Biochemist: The target is a STAS-like domain-containing protein from Bacillales: MDGRLLIVKDEVDSISFNRDGDVIFDLIFSAFKRNEKVIVSFEDIYAVNTSFVNSAFIELLEFFSFEEIMKNLKFINSTKQINSTIIKRFKTEVAEKEKLQTT

The starting nanobody, numbered sequentially, is: QVQLVESGGGLVQAGGSLRLSCAASGSDISISPVGWYRQAPGKQRELVAAITILGSTNYADSVKGRFTISRDNAKNTVYLQMNSLKPGDTAVYYCNLLRRLRGQRYDYWGQGTQVTVSS

Structural biologist: Every structure and outcome here is a model's prediction, with no laboratory measurement behind it.

Biochemist: What does I53P/S56N do in the binder's CDR2?

Structural biologist: It makes binding far less likely, by the model. Originally, Ile53 nestles against the target's Phe29, Lys33, Phe63 and Phe64 and pairs backbones with Phe63, while Ser56's backbone hydrogen-bonds to target Glu68. The candidate cannot be placed reliably. Proline lacks an amide hydrogen and may disrupt the pairing, though neither mutation is isolated.

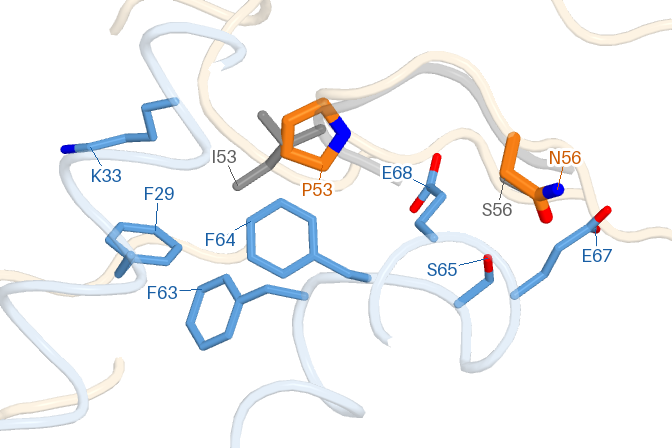
I53P/S56N near target Phe63, Phe64 and Glu68, with old side chains gray, new ones orange and target residues blue. Each close-up shows one of several predicted models, with close polar atoms joined by dashes; the discussion ignores those that don't recur across predictions.

Biochemist: And L98F/R100M, in CDR3?

Structural biologist: By the model, this candidate is also far less likely to bind, so the starting design remains the current lead. Leu98 rests on target Glu62 and Phe63, and Arg100 forms salt bridges with target Asp22, Asp26 and Glu59. No trustworthy complex emerges, perhaps because methionine cannot satisfy that acidic patch.

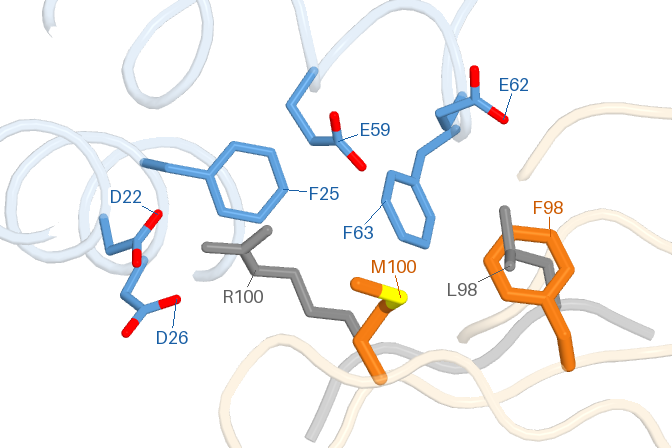
L98F/R100M near target Asp22, Asp26, Glu59 and Phe63.

Biochemist: What about P33A/L98K?

Structural biologist: The model rates it more likely to bind, and it becomes the current lead. Ala33 in CDR1 keeps proline's contact with target Phe63, whereas Lys98 only grazes leucine's former partners. The binder's Arg105 switches from target Glu62 to Glu59, and its Leu54 reaches target Asn35. Extra positive charge may suit this acidic surface, but the contacts offer no clear explanation.

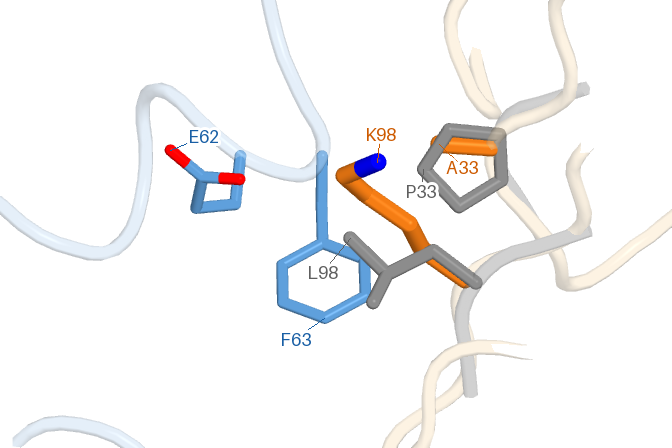
P33A/L98K near target Glu62 and Phe63.

Biochemist: How does G55D/K98I compare with that?

Structural biologist: Binding is less likely, according to the model. Ile98 settles against target Phe63, and Asp55, like glycine, hardly meets target Glu68. The binder's Arg105 returns to Glu62, and contacts with target Lys33 and Asn35 are lost. Both mutations make the binder more negative, plausibly a drawback here.

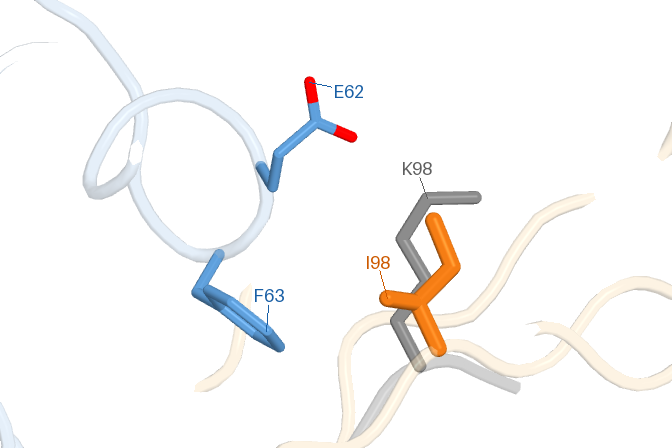
K98I near target Glu62 and Phe63.

Biochemist: What happens with T52A/R100K?

Structural biologist: It is far less likely to bind, by the model, and has no dependable placement. In the current lead, Thr52 touches target Phe63, Phe64 and Ser65 and hydrogen-bonds to Glu68, while Arg100 bridges to Asp22 and Asp26. Alanine removes the hydroxyl, and lysine keeps the charge without arginine's flat, branched tip. Either could matter.

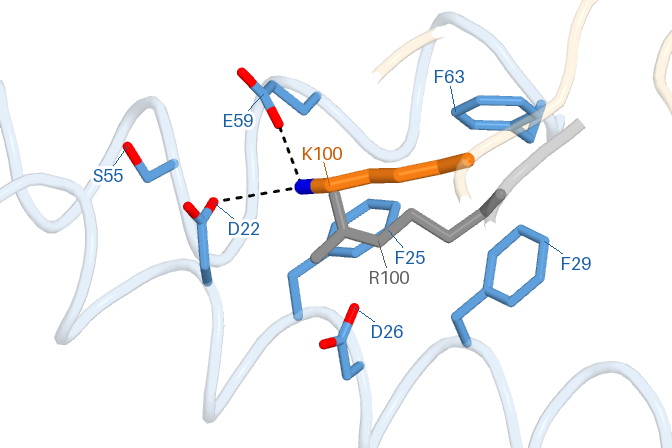
R100K near target Asp22, Phe25 and Asp26.

Biochemist: And the aromatic pair A33Y/R99W?

Structural biologist: The model finds that one less likely to bind. Tyr33 still contacts target Phe63, and Trp99 is as peripheral as arginine was. However, the binder's Ile53 loses both its packing and its backbone bond with Phe63, suggesting that added bulk displaces CDR2.

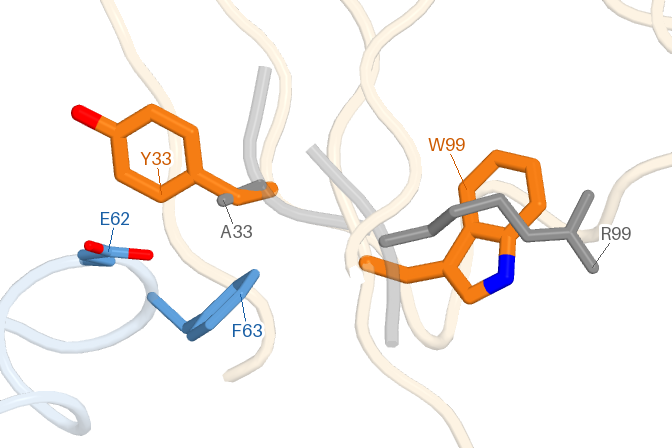
A33Y/R99W near target Glu62 and Phe63.

Biochemist: Where does I53T/R105L land?

Structural biologist: Far less likely to bind, by the model. Thr53 preserves the backbone pairing but gives up isoleucine's packing against target Phe29, Lys33 and Phe63. Leu105 lies against target Glu62 and Phe63, without arginine's salt bridges to Asp22 and Glu59. Losing hydrophobic cover and losing charge pairing could each contribute.

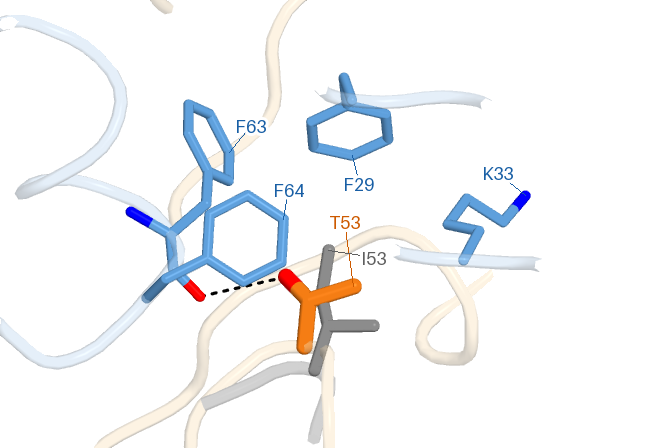
I53T near target Phe29, Lys33, Phe63 and Phe64.

Biochemist: What does G55L/R99I do?

Structural biologist: It leaves the nanobody less likely to bind, in the model's view. Before and after, position 55 only brushes target Glu68 and position 99 target Phe63. The binder's Arg105 adds a contact with Phe63, so the contacts don't explain the decline.

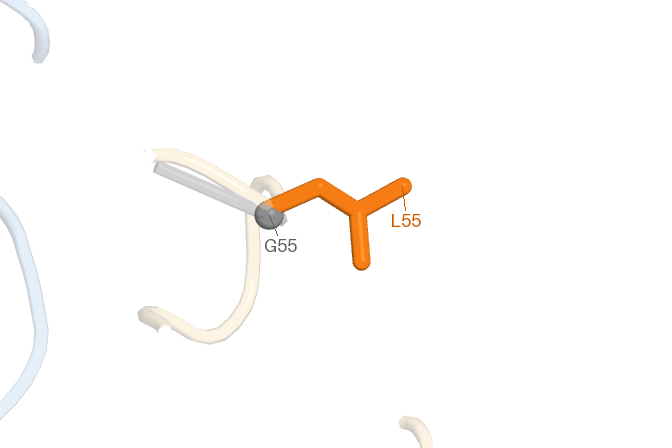
G55L, with no target residue near enough to draw.

Biochemist: And A33I/I53L?

Structural biologist: Binding becomes far less likely, by the model, which settles on no convincing arrangement. Ala33 and Ile53 both lean on target Phe63 in the current lead. Enlarging one while moving the other's branch point may spoil their shared fit around that ring.

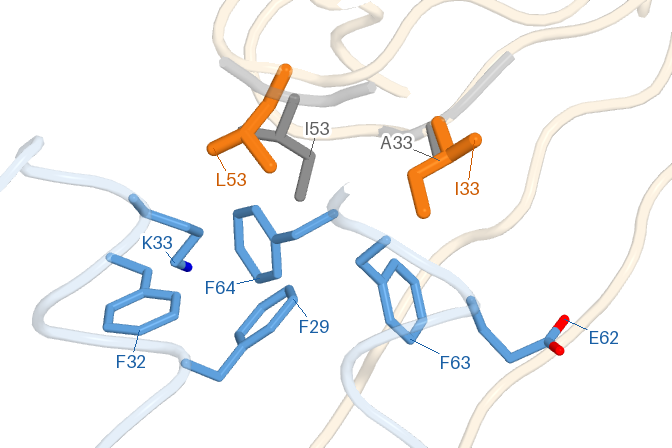
A33I/I53L laid onto the earlier design's pose, near target Phe29, Phe63 and Phe64.

Biochemist: How about V34L/I53V/K98R?

Structural biologist: This candidate is more likely to bind, by the model, and replaces P33A/L98K as the current lead, retaining Ala33. Where lysine made little contact, Arg98 presses against target Glu62 and Phe63 and forms a salt bridge with Glu62, as Arg105 now does too. Val53 loses target Lys33 but keeps the three phenylalanines and the backbone bond. Position 34 has no stable target contact either way. The charge pairing may help, though the mutations' effects can't be separated.

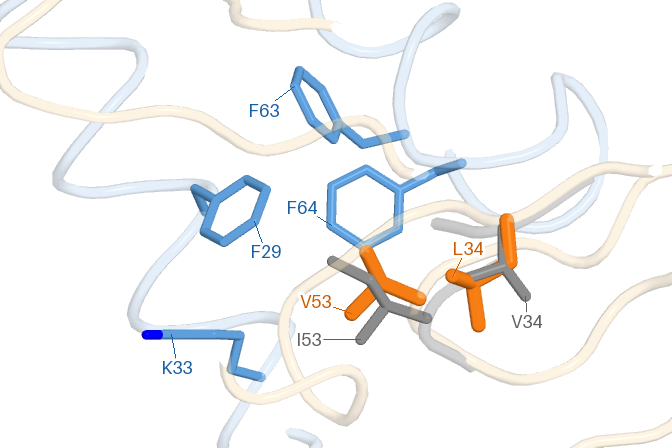
V34L/I53V, shown with target Phe29, Lys33, Phe63 and Phe64.

Biochemist: What comes of N58F/R98K/R100Y?

Structural biologist: The model judges it far less likely to bind and cannot position it with confidence. Phenylalanine cannot reproduce Asn58's hydrogen bond to target Gln101, nor tyrosine Arg100's salt bridges to Asp22 and Asp26. Those losses are plausible causes, while lysine at 98 at least preserves the charge.

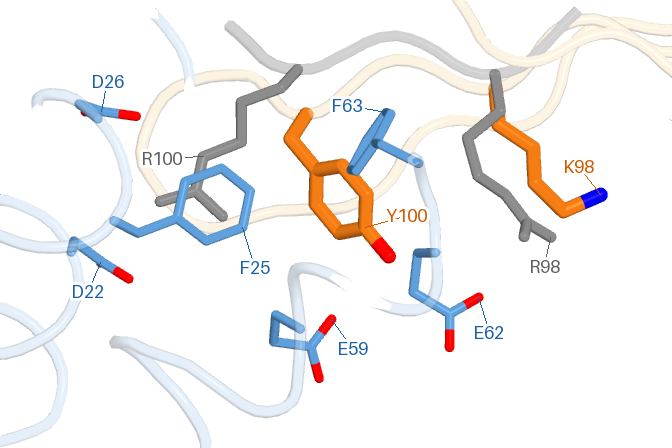
R98K/R100Y laid onto the earlier design's pose, near target Asp22, Asp26 and Glu62.

Biochemist: And I31D/R98K/R100N?

Structural biologist: More likely to bind, by the model, so all three mutations enter the current lead. Ile31 simply touched target Lys33, whereas Asp31 adds a salt bridge. Lys98 maintains the bridge to target Glu62. Asn100 gives up arginine's bridges but hydrogen-bonds to target Asp26 and fits against Phe25, Phe29 and Phe63. Meanwhile, the binder's Gly103 backbone bonds to Asp26, and Arg105 leaves Glu62 and gains Asp22 and Phe25. The loop seems to share out Arg100's former job.

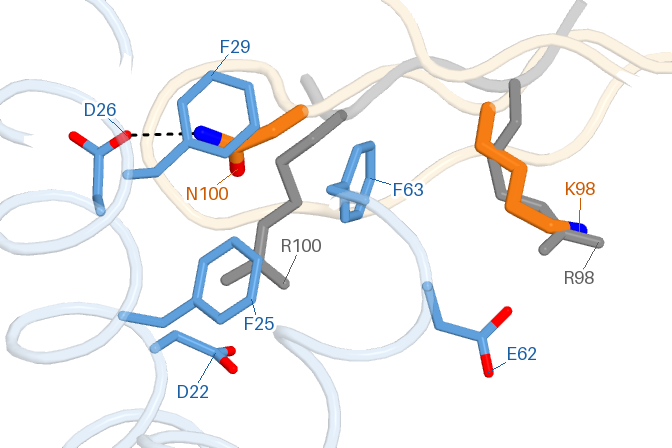
R98K/R100N near target Phe25, Asp26, Glu62 and Phe63.

Biochemist: What is the effect of A33V/R105K?

Structural biologist: By the model, binding is far less likely. Val33 still meets target Phe63, and Lys105 retains the bridges to target Asp22 and Glu59 but lacks arginine's hydrogen bond to the Ser55 backbone. The binder's Lys98 also loses Glu62, and its Thr52 loses Ser65. Extra bulk at 33 or the changed tip at 105 may shift the fit.

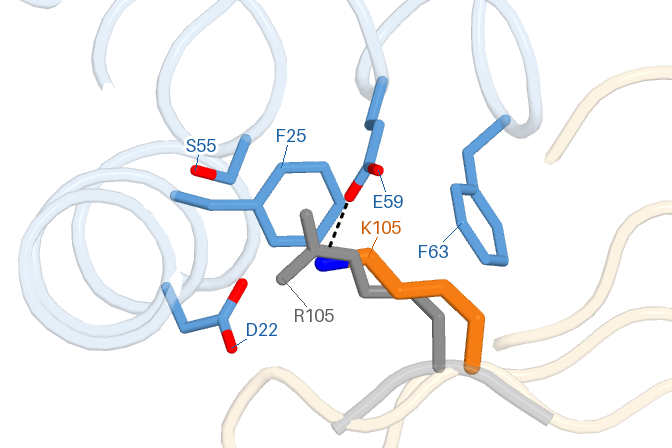
R105K near target Asp22, Phe25, Ser55 and Glu59.

Biochemist: How does V53I/N100L/G103A fare?

Structural biologist: It comes out of the model far less likely to bind. Ile53 regains target Lys33, but Leu100 and Ala103 both lose their predecessors' hydrogen bonds to target Asp26, and the binder's Lys98 disengages from Glu62 and Phe63. Since earlier leads carried Ile53, I suspect the CDR3 mutations.

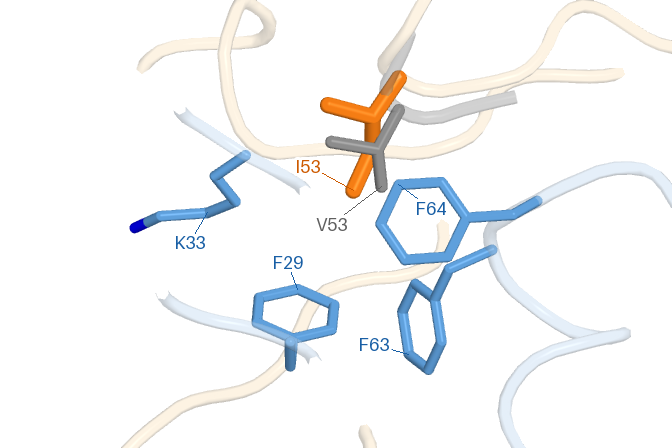
V53I near target Phe29, Lys33, Phe63 and Phe64.

Biochemist: What about L54M/K98T/G103H?

Structural biologist: That is far less likely to bind too, by the model. Met54 adds target Phe32 to leucine's contacts, but Thr98 cannot form the salt bridge with Glu62. His103 bonds to target Asp26 and touches Asp22, while the binder's Asn100 loses its bond to Asp26 and Arg105 its links to Asp22 and Ser55. Histidine may be crowding out its neighbours.

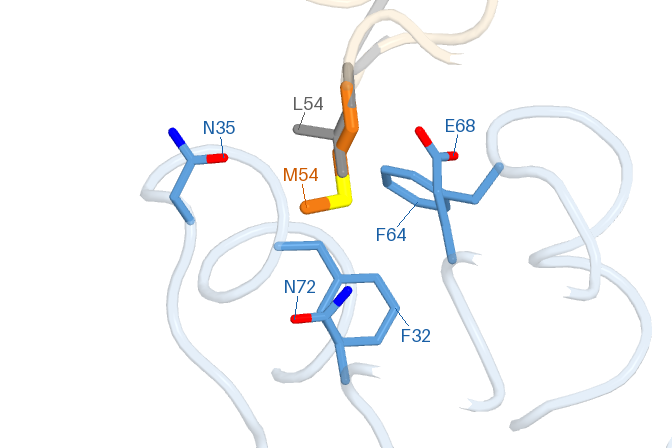
L54M near target Phe32, Phe64 and Glu68.

Biochemist: And L54H/G103V?

Structural biologist: The model makes this candidate far less likely to bind. His54 keeps leucine's contact with target Phe64 and hydrogen-bonds to Glu68 and the Lys33 backbone, but the binder's Thr52 loses its own Glu68 bond and Val53 loses Phe29. Val103 sits against target Asp22 and Asp26 without glycine's backbone bond, probably a poor trade beside two carboxylates.

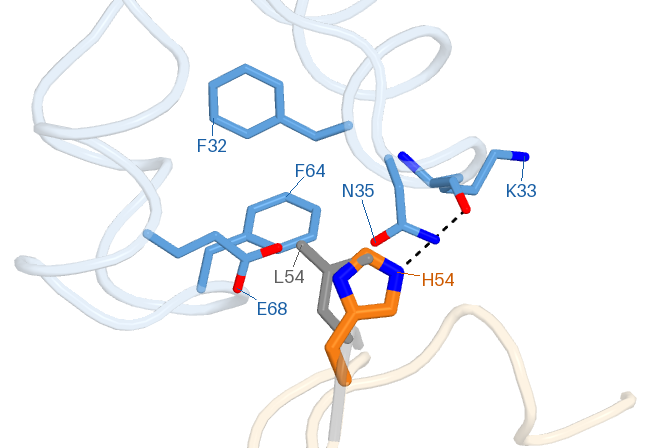
L54H near target Lys33, Phe64 and Glu68.

Biochemist: Which design comes out best overall?

Structural biologist: The one carrying I31D/P33A/V34L/I53V/L98K/R100N, which by the model is far more likely to bind than the starting nanobody: QVQLVESGGGLVQAGGSLRLSCAASGSDISDSALGWYRQAPGKQRELVAAITVLGSTNYADSVKGRFTISRDNAKNTVYLQMNSLKPGDTAVYYCNLKRNLRGQRYDYWGQGTQVTVSS

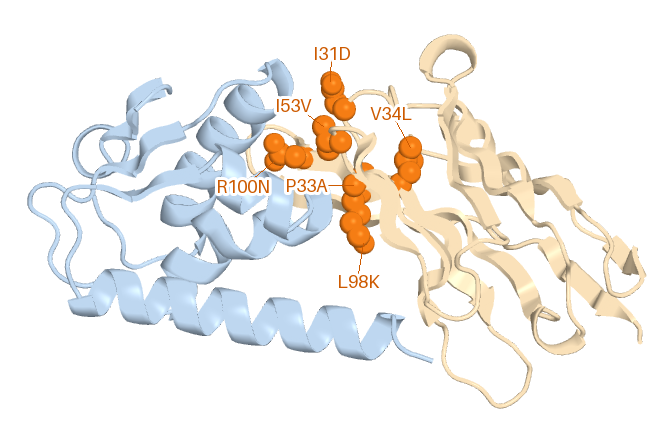
The whole final complex, with the target pale blue, the binder pale orange and side chains that differ from the start as orange spheres.

Biochemist: So what does this target want from a binder?

Structural biologist: The predictions favor compact packing on its phenylalanines, surrounded by matched polar contacts. On the binder, that means a small Ala33 against Phe63, and valine or isoleucine at 53 covering Phe29, Phe63 and Phe64 with the backbone pairing intact. Leu54 adds hydrophobic contact with Phe64, while Thr52 and Asn58 hydrogen-bond to target Glu68 and Gln101.

For charge, they favor Asp31 opposite target Lys33, lysine or arginine at 98 opposite Glu62, and Arg105 spanning Asp22 and Glu59. The binder's Asn100 and Gly103 supply hydrogen bonds to Asp26.

They disfavor candidates with bulk at 33 or 103, proline, threonine or leucine at 53, hydrophobic residues at 100, or replacements for Leu54, Gly55 or Arg105. Because the mutations always come in combinations, each of these preferences remains an inference.